# Mutational analysis of a minibinder against a peroxiredoxin

The target is a peroxiredoxin from the Terrabacteria group.

Target sequence: MSSKVVINLATGLEDAERVMIAFLVGGAATARGKQVAMFLTKDAVHLAVPGKAAGSPCEGCPPIERLFEQYADGGGELLVCPICVTARGLDGTEFAANARIAGATPLWEWIGDEPATVFSY

Starting binder sequence: SANYSPRMRRALRVSLEAAYEILDVLGDRISDDELVEYVMRSLRRAYADDPAAFNRFEDDLRADALREIRAHRRALRARQ

All structures here are computational predictions, and each effect is calculated at the modelled interface rather than measured.

Round 1. The binder mutations R10M, E21A and Y38F are expected to reduce affinity sharply. In the starting design, R10 on helix 1 forms a salt bridge with target E94, E21 on the same helix hydrogen-bonds to the backbone of target A104 and T105, and Y38 on helix 2 hydrogen-bonds to target T86. The nonpolar replacements can make none of these bonds, which may explain why the variant cannot be placed reliably. The starting design remains the incumbent.

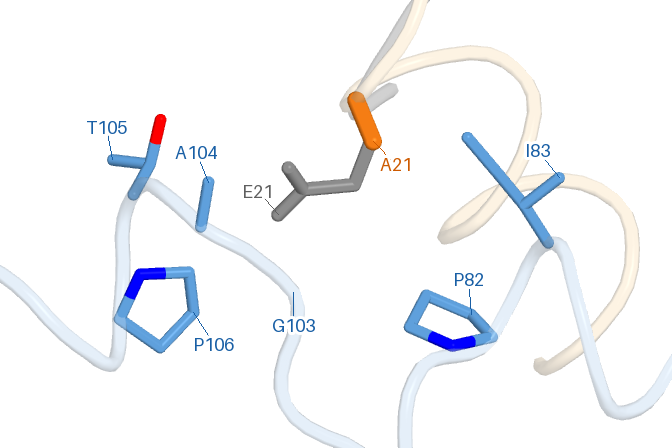
E21A near target I83, A104 and T105, with the old side chain in gray, the new one in orange and target residues in blue. Here and below, any dashes link polar atoms that lie close in one sampled model; the text follows the consensus of the predictions, so the two can differ.

Round 2. Pairing V14A with Y38M lowers predicted affinity, and neither is kept. Binder V14, on helix 1, rests against target V85, D91 and I101. Alanine probably leaves this largely hydrophobic patch underfilled, while methionine lacks the hydroxyl that Y38 offers target T86. The variant's binding mode is uncertain, so either loss could be responsible.

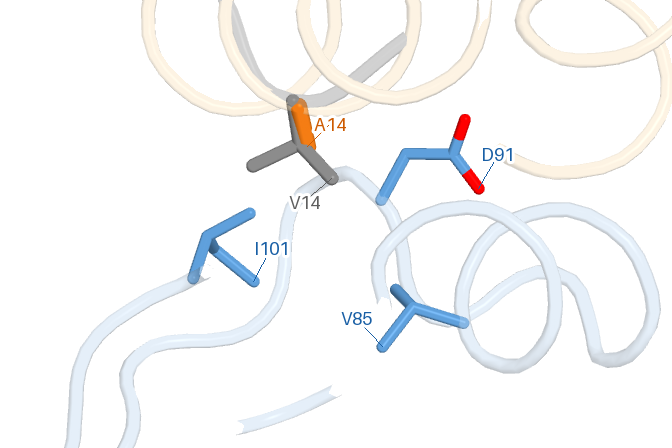
V14A beside target V85, D91 and I101, with the variant superimposed on the earlier design's pose.

Round 3. R10K and A18G, both on helix 1, are expected to reduce affinity and are discarded. No dependable complex emerges. Lysine keeps the charge of R10 but may not reproduce its hold on both target E94 and the backbone of target G92. Glycine removes the methyl group that meets target P82 and I83, and may also loosen the helix.

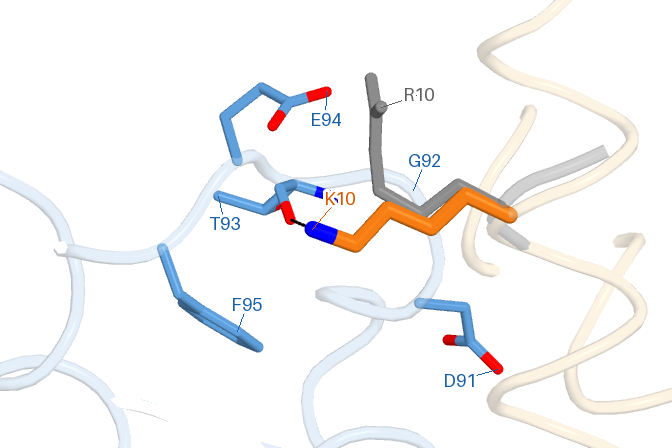
R10K beside the target segment from D91 to F95.

Round 4. On helix 2, S42G and A46F together are expected to enhance affinity. Glycine gives up the serine's hydrogen bond to target D91 and most of its contact with target T86, but binder S15 now bonds to that aspartate. Whereas A46 reaches only target D91, phenylalanine spreads across the target loop at L90, D91 and G92. The broader packing plausibly drives the gain, although neither mutation is tested alone. This variant becomes the incumbent.

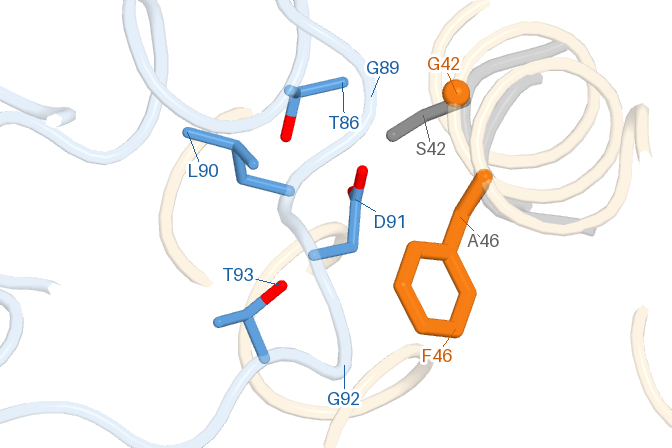
A46F and S42G with target T86 and the loop from G89 to T93.

Round 5. A18V with F46N brings a large drop in predicted affinity, so the incumbent stands. Asparagine replaces the ring covering target L90 to G92 with a small polar group, and the branched valine may crowd target P82 and I83, where alanine fits. Both explanations are tentative because the variant has no well-defined placement.

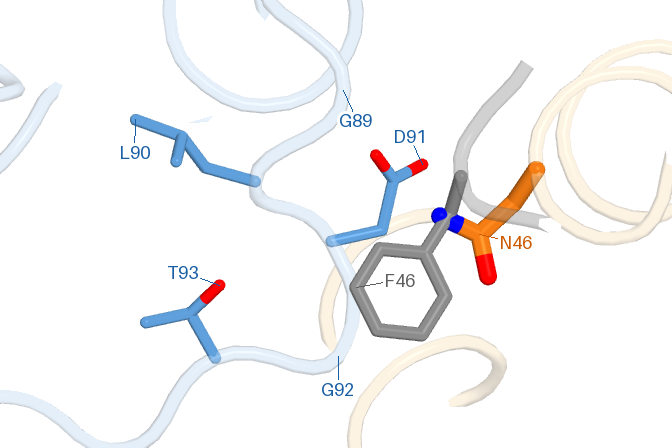
F46N facing target residues G89 to T93.

Round 6. The helix 1 mutations V14T, S15A and E21D are expected to leave affinity about the same and are not adopted. Threonine preserves the valine's packing and adds a hydrogen bond to the backbone of target D91, while alanine forfeits the serine's bond to that residue. Binder D21 still bonds to target A104 and T105 but loses touch with target I83. Elsewhere, binder Y38 gains packing against target T86 and binder F46 loses it against target D91. These gains and losses may cancel.

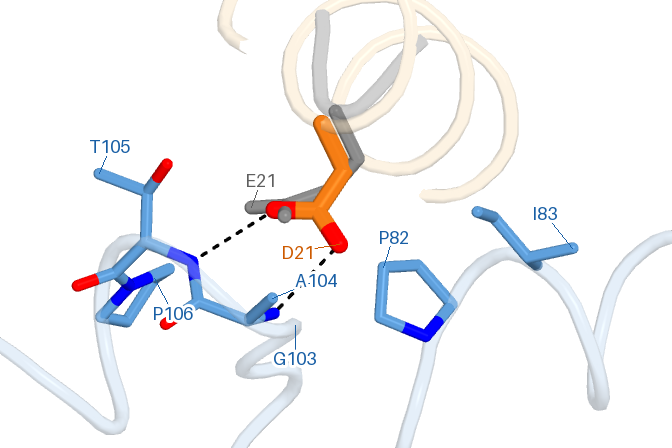
E21D with target I83 and G103 to P106.

Round 7. With E21D, I22M and L66R, predicted affinity is essentially unchanged, and the incumbent is retained. The shorter acid again keeps the backbone bonds to target A104 and T105 while giving up target I83. Binder residue 22 only grazes that isoleucine in either form, and residue 66, on helix 3, makes no lasting contact.

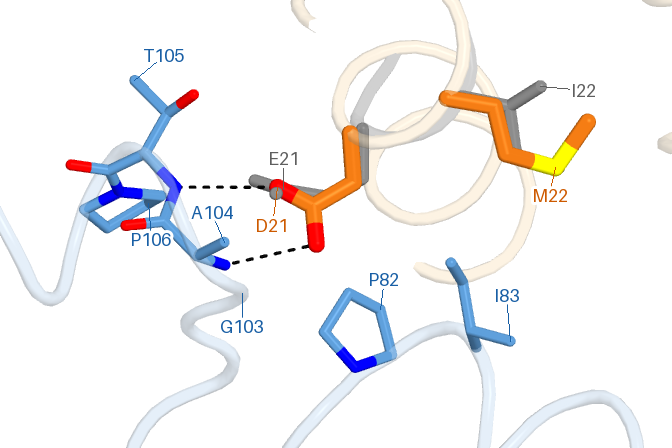
E21D and I22M near target P82, I83, A104 and T105.

Round 8. R10N, E21R and Y38Q are expected to reduce affinity greatly and are rejected. The complex cannot be modelled with confidence. Arginine at binder position 21 puts a long, positive hydrogen-bond donor where a carboxylate accepts bonds from the target backbone, a likely mismatch. Asparagine at position 10 also removes the charge that pairs with target E94. Binder Y38, now only brushing the target, has less to lose.

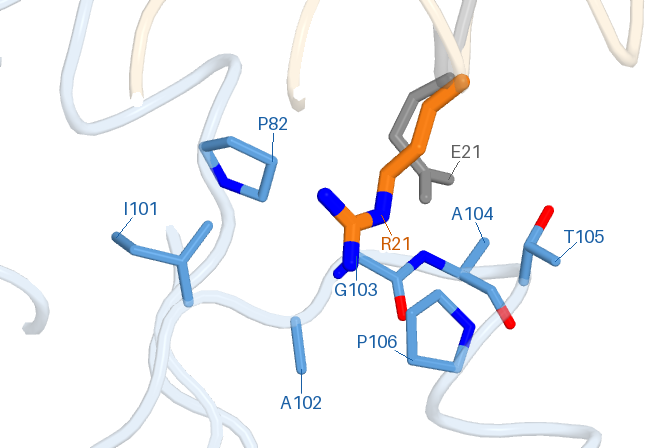
E21R near target P82 and I101 to P106, with the variant overlaid on the earlier design's pose.

Round 9. Combining S15H and Y38Q weakens predicted binding severely, and the incumbent holds. Binder S15 hydrogen-bonds to target D91, and a histidine ring may be too bulky for that space, given that alanine is tolerated in round 6. Without a trustworthy model of the bound variant, the part played by glutamine is unclear.

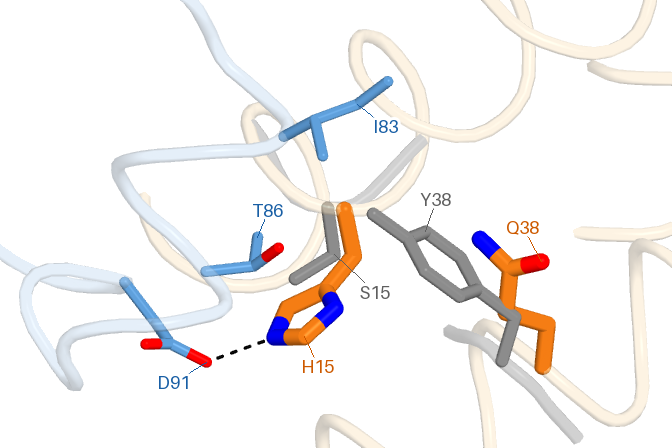
S15H and Y38Q with target I83, T86 and D91.

Round 10. For Y38R with F46V, the expected result is a large reduction in affinity, and the pair is dropped. The variant finds no convincing orientation on the target. Binder Y38 is marginal to the incumbent's interface, whereas F46 covers target L90 to G92. Valine is also hydrophobic, but probably too short to span that loop.

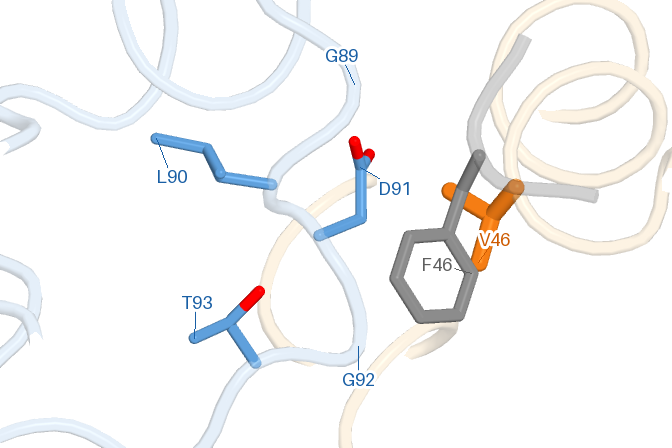
F46V beside the target loop from G89 to T93.

Round 11. V14T, S15A and Y38R are expected to enhance affinity, and all three are carried forward. Threonine, similar in shape to valine, keeps the packing against target V85, D91 and I101 and adds a hydrogen bond to the aspartate's backbone. Binder A15 loses the serine's bond, and R38 has no persistent partner on the target. The mutations at 14 and 15 also occur in round 6, with E21D and no net gain, so the new bond may not be the whole explanation. Tolerance of R38 here points to F46V as the main liability in round 10.

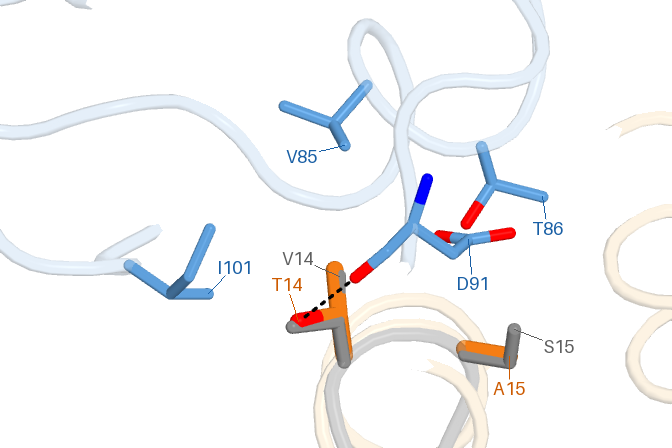
V14T and S15A with target V85, T86, D91 and I101.

Round 12. R7K, A48K and L66R make no appreciable difference to predicted affinity and are set aside. Binder residue 7 only skims target G92, whether arginine or lysine. Residue 48, in a loop, and residue 66 form no stable contacts, so their added charges apparently find no partner.

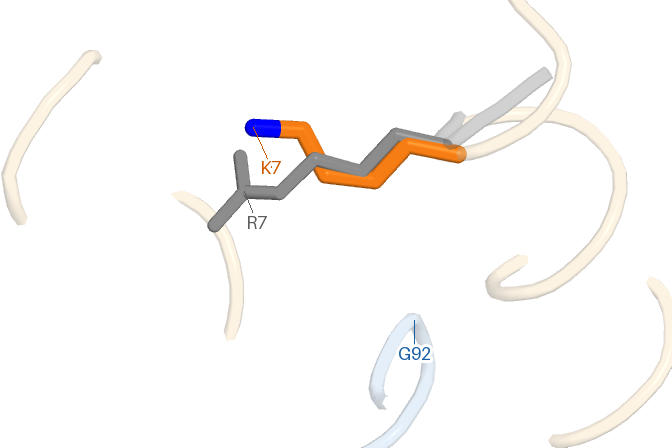
R7K next to target G92.

Round 13. Together, R7K and E21D are expected to enhance affinity, giving a new incumbent. Binder K7 stays peripheral. D21 retains the backbone bonds to target A104 and T105 and, unlike in rounds 6 and 7, the packing against target I83. A shorter side chain may make the same contacts at a lower cost in flexibility, but the contacts themselves do not explain the gain.

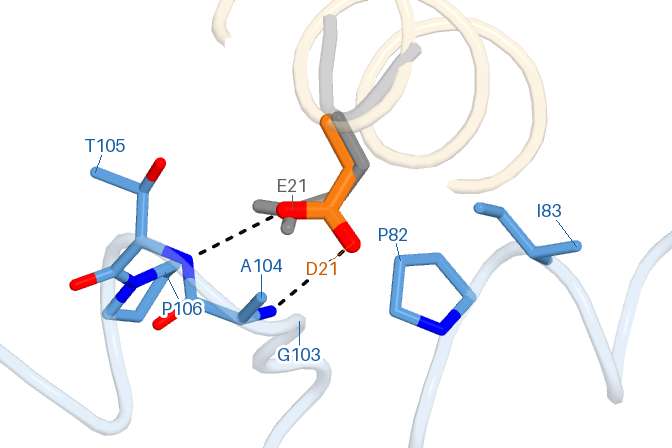
E21D among target I83, G103, A104 and T105.

Round 14. L26Q, R41S and F57H, one on each helix, raise predicted affinity and join the incumbent. None of these positions engages the target steadily before or after mutation. An indirect effect on the binder's fold or surface is possible, but no contact accounts for the result.

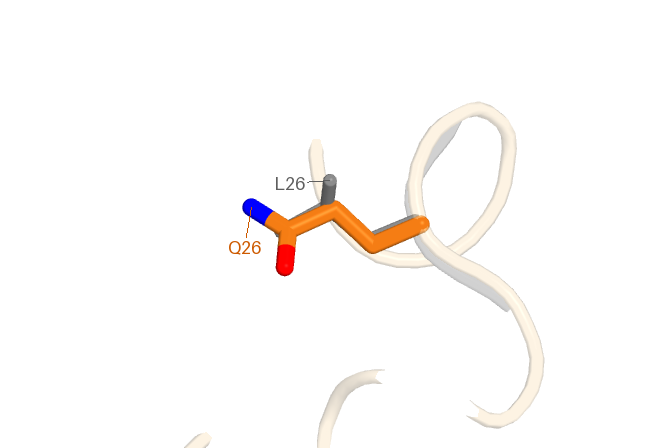
L26Q, with no target residue near enough to be shown.

Round 15. D21E with R38M is expected to reduce affinity, so D21 and R38 stay. Glutamate preserves the backbone bonds to target A104 and T105 but no longer packs against the alanine. Binder residue 38 lacks a steady contact either way. The result agrees with round 13 in suggesting that aspartate fits this background better, though a second mutation is present each time.

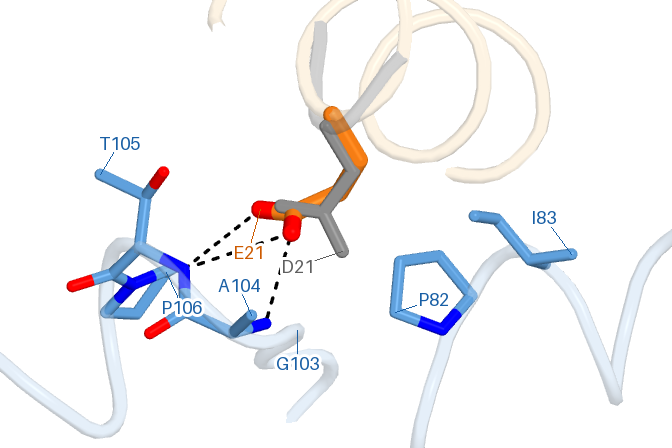
D21E with target I83, G103, A104 and T105.

Round 16. A15S and F46H cause a steep fall in predicted affinity and are not retained. Serine restores its hydrogen bond to target D91, and histidine bonds to the backbone of target G89 and G92. However, the phenylalanine's packing against target G89 and L90 disappears, as does that of binder R45 against target A87. The new polar bonds, which must compete with water, seem a poor exchange for this nonpolar coverage.

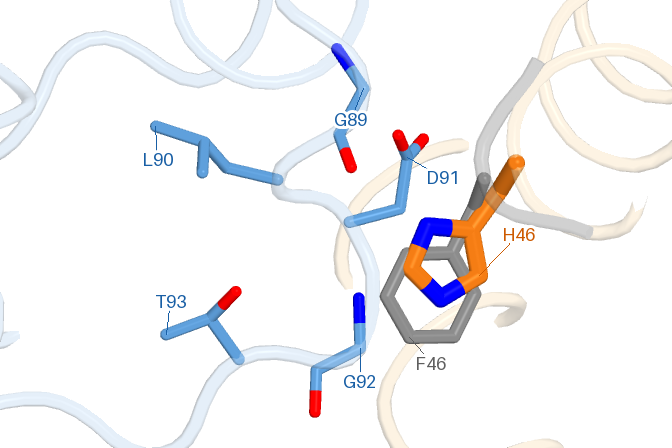
F46H alongside target residues G89 to T93.

Round 17. Introducing D21T and R45V is expected to reduce affinity substantially, leaving the incumbent in place. The bound arrangement becomes uncertain. Threonine lacks the carboxylate that engages the backbone of target A104 and T105. On helix 2, valine can neither replace the arginine's hydrogen bond to the backbone of target T86 nor, probably, reach target A87. Either loss may contribute.

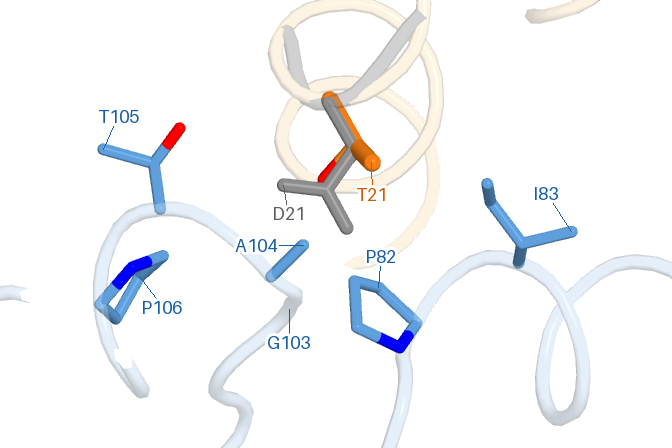
D21T near target I83, A104 and T105, with the variant aligned to the earlier design's pose.

Round 18. E17D and D24S, on helix 1, lower predicted affinity and are discarded. Binder residue 17 still lies against target P82 and I101, although a shorter side chain may cover them less fully. The clearer change is at binder position 24, where serine loses the aspartate's hydrogen bond to target T105 and scarcely reaches it.

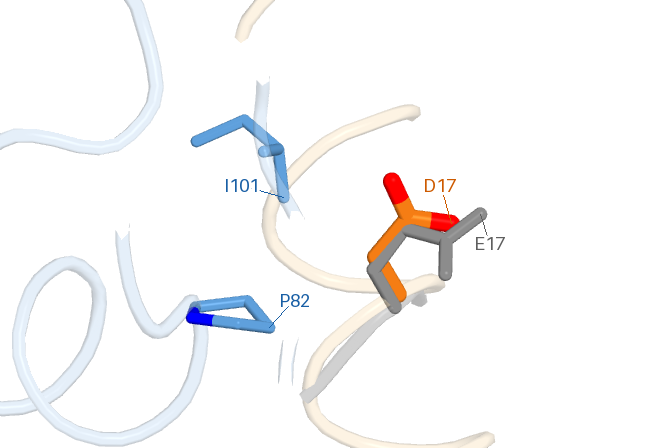
E17D with target P82 and I101.

Round 19. R10N, D21L and G42N are expected to reduce affinity markedly, and the incumbent is unchanged. No reliable complex is obtained. Leucine cannot accept hydrogen bonds from target A104 and T105, binder N10 is probably too short to reach target G92 and E94, and binder N42 may crowd target T86 and D91. Their individual effects cannot be separated.

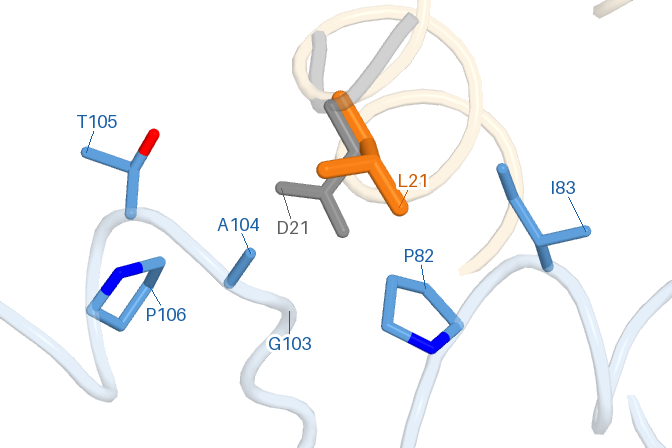
D21L facing target I83 and G103 to P106.

The best design overall is the incumbent from round 14, whose predicted affinity is far above that of the starting design. It carries R7K, V14T, S15A, E21D, L26Q, Y38R, R41S, S42G, A46F and F57H, and its interface is modelled with confidence.

Final binder sequence: SANYSPKMRRALRTALEAAYDILDVQGDRISDDELVERVMSGLRRFYADDPAAFNRHEDDLRADALREIRAHRRALRARQ

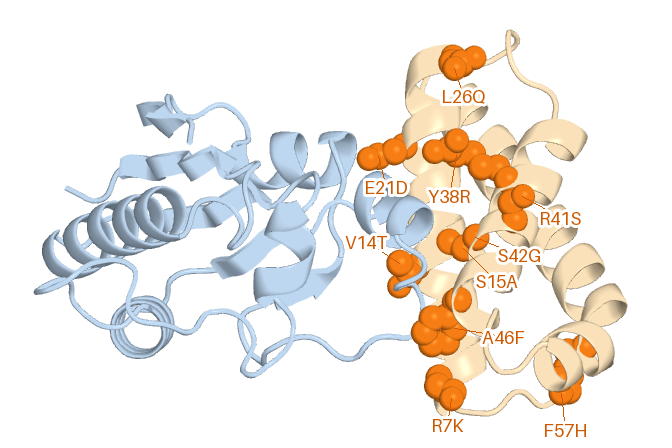
The final complex, with the target in pale blue, the binder in pale orange and side chains that differ from the start as orange spheres.

Against this target, the predictions favor close packing combined with hydrogen bonds to exposed backbone, although each preference is inferred from mutations made in groups. On binder helix 1, they favor an acid at position 21, preferably aspartate in the final background, to meet the helix that begins at target A104 and T105. Binder D24 and E17 support it on either side. Threonine at 14 suits target V85 and I101 while bonding to target D91, and arginine at 10 reaches target G92 and E94. Alanines at binder positions 11, 15 and 18 appear to let the helix sit close.

On binder helix 2, the favored arrangement is phenylalanine at 46 across target G89 to G92, accompanied by glycine at 42, with arginine at 45 bonding to the backbone of target T86. Binder positions 7, 38, 48 and 66 appear more permissive. The predictions argue against a neutral or positive residue at 21, a small or polar one at 46, added bulk at 15, 18 or 42, and replacement of the arginines at 10 and 45. They also discourage gaining hydrogen bonds at the expense of the packing over the target loop.